Scientist: The target is a phasin domain-containing protein from Alphaproteobacteria.

Target sequence: MKMAAAKKTATGAEAFDMTAFSPDTFKEGYEKFAEGMTSFADFQKESLNALMASAGAFAKGFEKLTSESTAFSKAAFEDTVSNAKAATSAKTLQEALELNSDFMKTSVEKNLGQINKVADICASTAKDATEPLTARYTELVEKIQSYRP

Starting binder: SSDELKKLKKQLKKNLGQFLSMRRIARDAARKGDPFGRFFRLPFRNFERVVISQMIILAILIRKEEKK

The two are predicted to dock like this:
């Protein structure tokens, strides 16, 4: 503060700011320190909750991927067995070849579909896991900016 | 030998090529260190298994045709 600094220099013999030793000044400083510590503790608690929510979203996404992959693998195996039974029991060679060709085409489509489904789950999981952390990052930036006006 | 036997053997060669391609893709996906890579690899590994089953069926059909 320009006037405070100049005022201290102008008096020369008095090196203290006497208001710094008053009971009201000390109490006000303590209250501001205590408020800052409470705000920091609240921020830490909310940040821990956000980390737990993010971990929960990640775990939920991993569980969904595991469930989808298990169901896909079971269905794919059953389809393969079914096609093998049909192709080896076909009345004509041409029928067997058509069954195999159709099954190959369907299998490509189903596997591409599974890749897309996995990608969708991964994208949703990333969004759900990062949203709580983004809110904490935004609040951190705001707290830093409020200390550095 | 019949035209059918030639057709079956040609299809088996095609399936072998597809198997080798899918095996390479699945192996490359496993080596990228992606923590979710296992879930992307599974459809490729399943397709690899489908191609193997097709090769087995074709081998059975070839054997049946050779006995005629």

Colleague: All structures and binding effects here are computed predictions, not experimental findings.

Scientist: The first step swaps V to Q at binder position 50, in helix 2. Would that beat the starting design at binding?

Colleague: Most likely yes, by prediction, so it becomes the running best. Valine rests against target F103 and S107. Glutamine keeps F103 and hydrogen-bonds to target S107, N111 and the A76 backbone. Its longer, polar side chain probably reaches partners that valine cannot use.

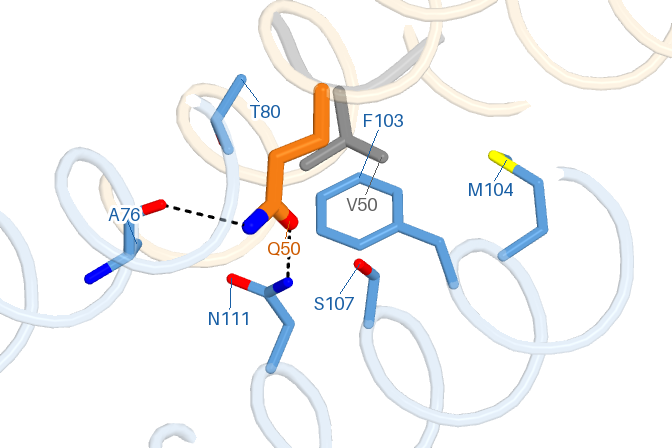
V to Q at position 50 near target A76, F103, S107 and N111, with the old side chain gray, the new one orange and target residues blue. Throughout, dashed lines are the polar contacts of just the one model drawn; the discussion ignores those that don't recur across predictions.

Scientist: Is P to S at position 43, in helix 2, stronger or weaker than the running best?

Colleague: Weaker, as modelled. Proline sits against target N111, Q114 and I115, which serine only grazes. Serine may be too small to fill the space.

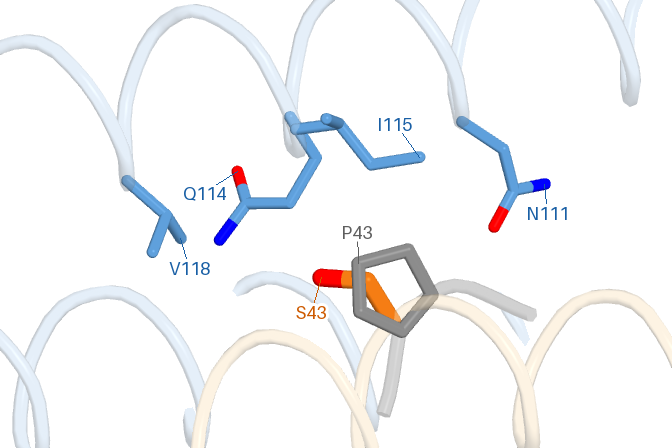
P to S at position 43, with target N111, Q114, I115 and V118.

Scientist: Would you keep or drop N to T at position 15, in helix 1?

Colleague: Drop it; predicted binding suffers. Asparagine brushes target N100 and M104, while threonine makes no lasting contact. Nearby, binder Q11 loses its hydrogen bond to target N100, which may contribute.

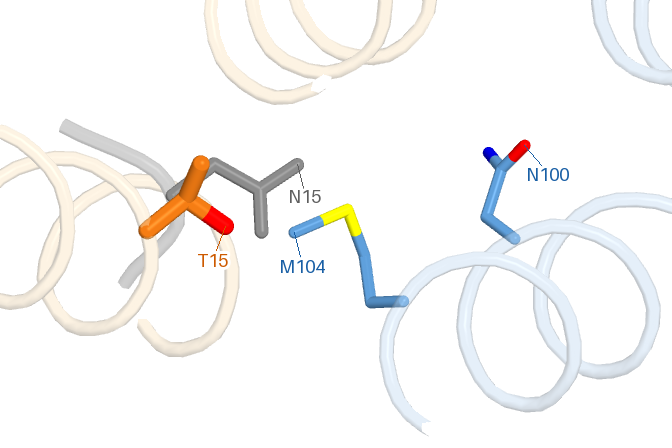
N to T at position 15, with target N100 and M104.

Scientist: Does N to Y at that position loosen the binder's hold?

Colleague: Yes, the predicted hold is reduced. Tyrosine lies against target N100 and M104 and hydrogen-bonds to N100, but binder Q11 again loses its own bond there. Both replacements may disturb that neighboring arrangement.

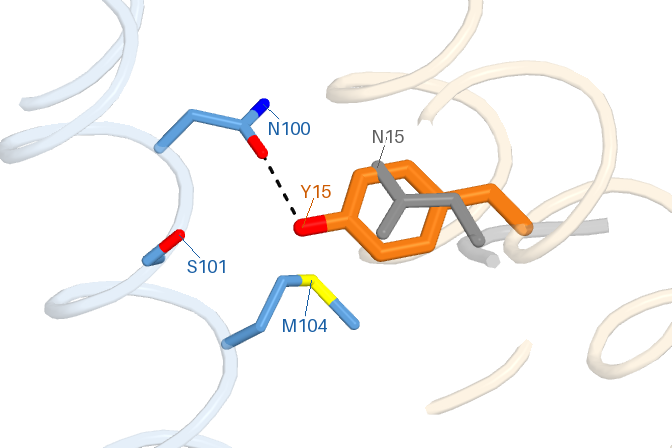
N to Y at position 15, with target N100, S101 and M104.

Scientist: Where does G to F at position 33, in the loop, stand against the running best?

Colleague: Ahead in predicted binding, so it carries forward. Glycine has no stable contact, whereas phenylalanine covers target A119 and C122. Those small side chains plausibly leave room to bury a ring. Binder M22 and I25 also gain contact with target V108 and L112, respectively.

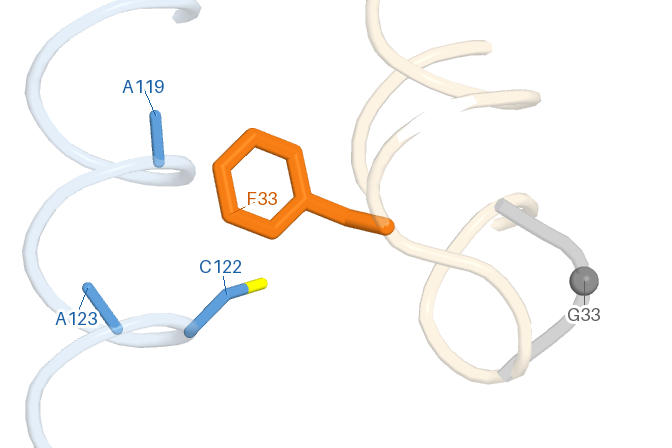
G to F at position 33, with the old binder laid onto the new pose beside target A119, C122 and A123.

Scientist: Say whether this set hurts or helps: Q to M at position 18, F to L at 39, N to D at 46 and F to M at 47.

Colleague: It hurts predicted binding badly. In helix 1, M18 adds target V108 to its M104 contact. In helix 2, L39 trades target F62 and L65 for C122, D46 retains the hydrogen bond to target S73, and M47 loses target M104 and S107. Removing aromatic rings may be costly, but no swap can be blamed alone.

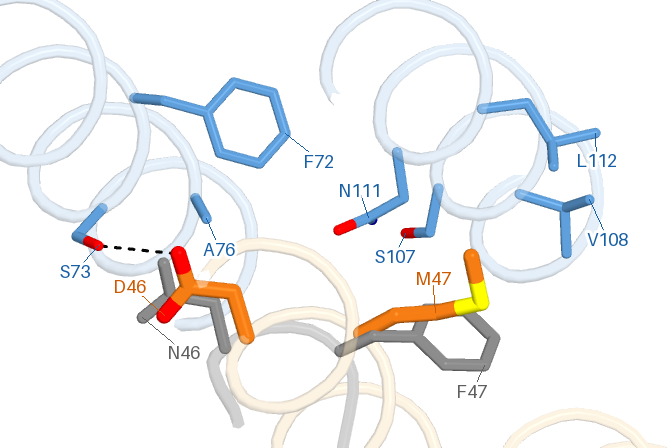
N to D at position 46 and F to M at 47, with target F72, S73, A76, S107, V108 and N111.

Scientist: Would S to T at position 53, in helix 2, beat the running best?

Colleague: Probably not; it is predicted to fall short. Serine skims target T80 and F103, and threonine settles against T80. The contacts don't explain the loss.

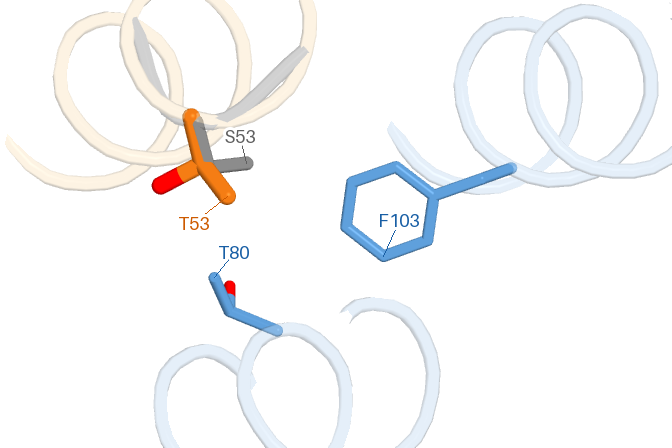
S to T at position 53, with target T80 and F103.

Scientist: Is Q to E at position 50 stronger or weaker?

Colleague: Weaker, in the prediction. Glutamate keeps target F103 and the hydrogen bonds to S107 and N111, but loses the bond to the A76 backbone. Glutamine's amide can donate to a backbone carbonyl and charged glutamate cannot, which may explain the difference.

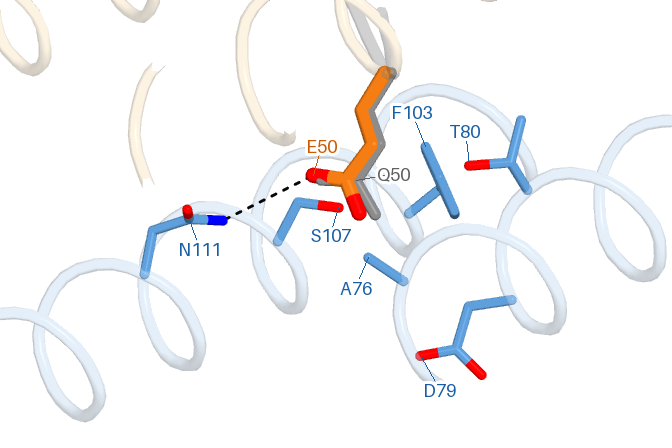
Q to E at position 50, with target A76, D79, F103, S107 and N111.

Scientist: Keep or drop A to Q at position 29, F to Y at 33, F to Q at 47 and L to V at 61?

Colleague: Drop them; computed binding suffers greatly. Q29, like alanine, hardly reaches target I115. Y33 adds target A123, and V61 gains contact with target L93 and A96. Q47, however, only grazes the target, where phenylalanine lies against M104, S107, V108 and N111. That lost packing is a plausible cause, though it isn't isolated.

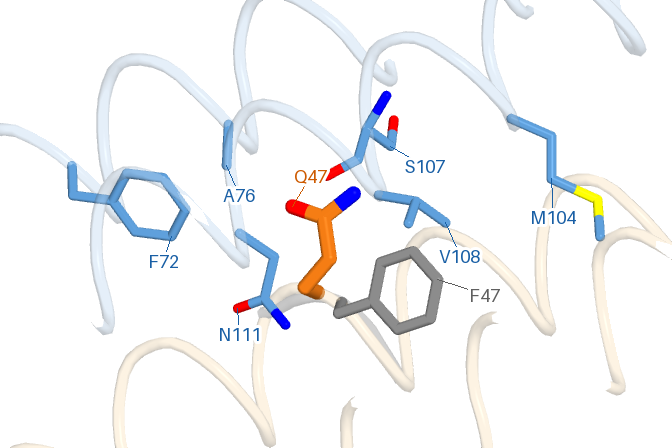
F to Q at position 47, with target M104, S107, V108 and N111.

Scientist: Is the hold reduced by N to L at position 15, I to L at 25, A to P at 26 and N to M at 46?

Colleague: Yes, the modelled hold is much reduced. The helix 1 positions lose their target contacts: 15 with N100 and M104, 25 with L112, and 26 its faint touch on I115. M46 gains target F72 but gives up the S73 hydrogen bond. Proline may also strain helix 1, but these effects can't be separated.

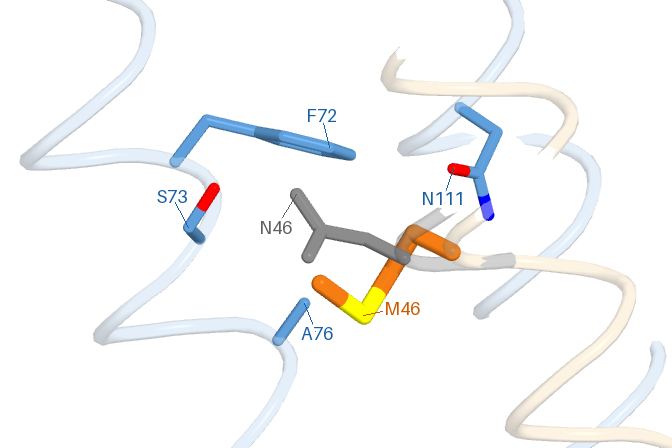
N to M at position 46, with target F72, S73, A76 and N111.

Scientist: Where do Q to M at position 11, M to K at 22, F to R at 40 and L to F at 42 leave the binder?

Colleague: Far behind in predicted binding, with no reliable placement on the target, so the new contacts are unknown. Beforehand, Q11 hydrogen-bonds to target N100, L42 brushes target S69, and M22 and F40 cover a greasy stretch including target V108, L112, I115 and V118. Charges would plausibly suit that stretch poorly, though any of the swaps could contribute.

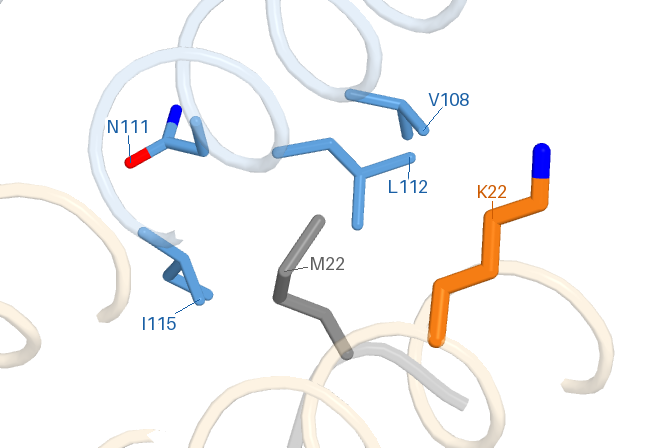
M to K at position 22, with the variant laid onto the earlier design's pose beside target V108, N111, L112 and I115.

Scientist: Say whether A to F at position 26, A to V at 29, P to Q at 43 and N to V at 46 hurt or help.

Colleague: Together they help predicted binding and become the running best. F26 and V29 lie against target I115, which the alanines scarcely reach, and F26 also meets target N111. Q43 keeps target Q114, adds F72 and hydrogen-bonds to the side chain and backbone of N111. V46 gives up the hydrogen bond to target S73 but rests against it and F72. Fuller packing may outweigh that loss, though credit belongs to the group.

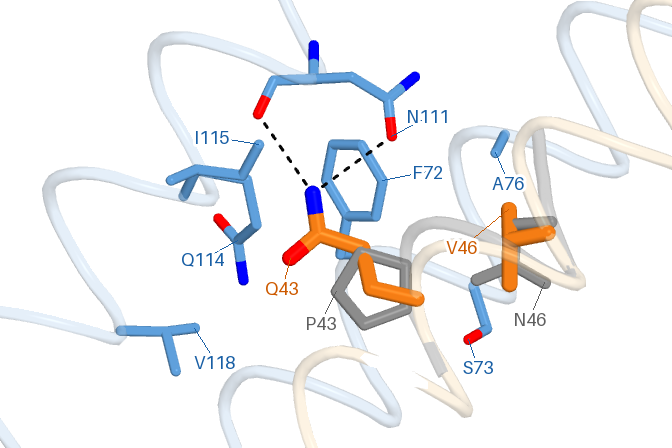
P to Q at position 43 and N to V at 46, with target F72, S73, N111 and Q114.

Scientist: Would F to V at position 39 beat the running best?

Colleague: Probably not; they are predicted to be even, so F39 stays. Valine keeps target L65 and loses F62, suggesting that the ring is dispensable here.

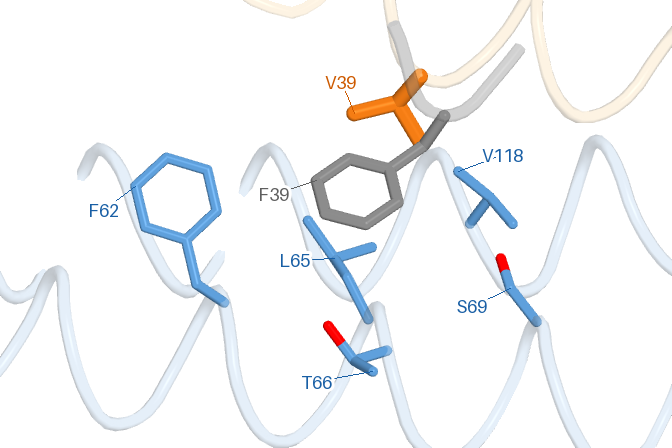
F to V at position 39, with target F62, L65, T66 and S69.

Scientist: Is E to W at position 4, early in helix 1, stronger or weaker?

Colleague: Neither; it is modelled about on par, and E4 stays. Tryptophan extends the contact from target L93 to Q94 and L97, but binder K7 loses L97 and binder L8 moves from L93 to L97. The ring may simply redistribute the packing.

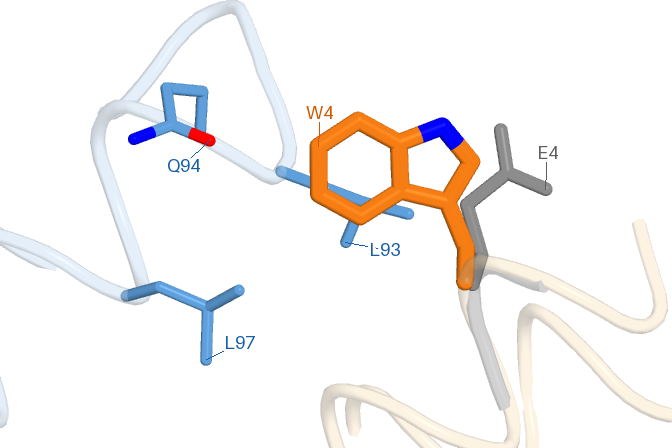
E to W at position 4, with target L93, Q94 and L97.

Scientist: Keep or drop F to M at position 39, V to S at 46, Q to N at 50 and L to V at 58?

Colleague: Drop them; predicted binding falls sharply, and the binder shifts on the target. M39 loses target F62, and S46 loses target F72 and S73. The shorter N50 hydrogen-bonds to target T80 instead of N111, while V58 adds target A96 and L97 to N100. Shortening the side chains at 46 and 50 may unseat helix 2, but neither is tested alone.

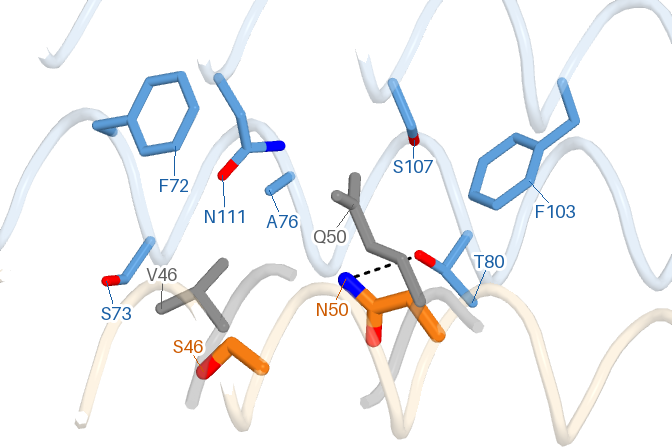
Q to N at position 50 and V to S at 46, with target F72, S73, T80, F103 and N111.

Scientist: Does V to E at position 29 weaken the hold?

Colleague: No, the predicted hold is about the same, and V29 stays. Glutamate still lies against target I115, perhaps through its carbon stem. Binder Q43 trades its hydrogen bonds to target N111 for bonding to S69, so that pairing may be replaceable.

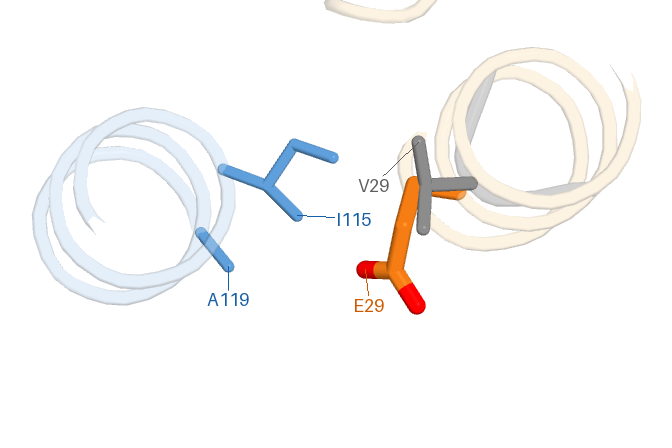
V to E at position 29, with target I115 and A119.

Scientist: Where does M to W at position 22 stand?

Colleague: Far behind, by prediction. Both side chains contact target V108 and L112, but with tryptophan, binder I25 loses target L112 and binder V29 loses target I115. The rigid ring may crowd a spot that flexible methionine fits.

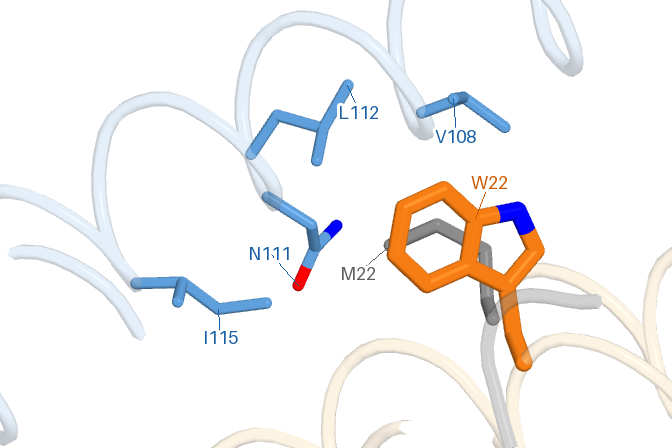
M to W at position 22, with target V108, N111, L112 and I115.

Scientist: Which design is best overall?

Colleague: The one carrying A to F at 26, A to V at 29, G to F at 33, P to Q at 43, N to V at 46 and V to Q at 50. It is predicted to bind far better than the start, with a confidently modelled interface.

Final binder: SSDELKKLKKQLKKNLGQFLSMRRIFRDVARKFDPFGRFFRLQFRVFERQVISQMIILAILIRKEEKK

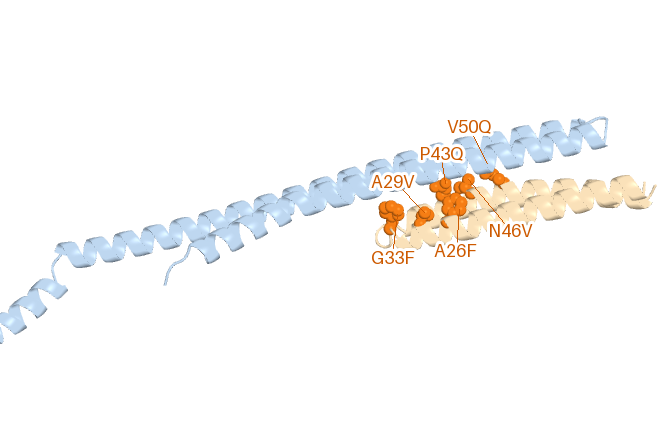
The final complex, with the target pale blue, the binder pale orange and side chains that differ from the start as orange spheres.

Scientist: What does this target want from a binder?

Colleague: The predictions favor nonpolar cover along the target helix from M104 to C122, supplied by binder M22, I25, F26, F33, F40 and F47, with binder F36 also reaching target F58 and L65. Single swaps support a ring at 33 and methionine over tryptophan at 22. The case for F26, F40 and F47 rests on contacts and grouped swaps.

At polar spots, they favor neutral amides: binder Q50 at target N111, and binder Q11 and N15 at target N100. Position 43 does better with some bulk, and binder positions 4, 29 and 39 tolerate the single swaps tried.

They argue against glutamate at 50, serine at 43, threonine at 15 or 53, tyrosine at 15 and, less certainly, charges at 22 and 40. Added contact seems to pay most where it covers unused surface without displacing its neighbors.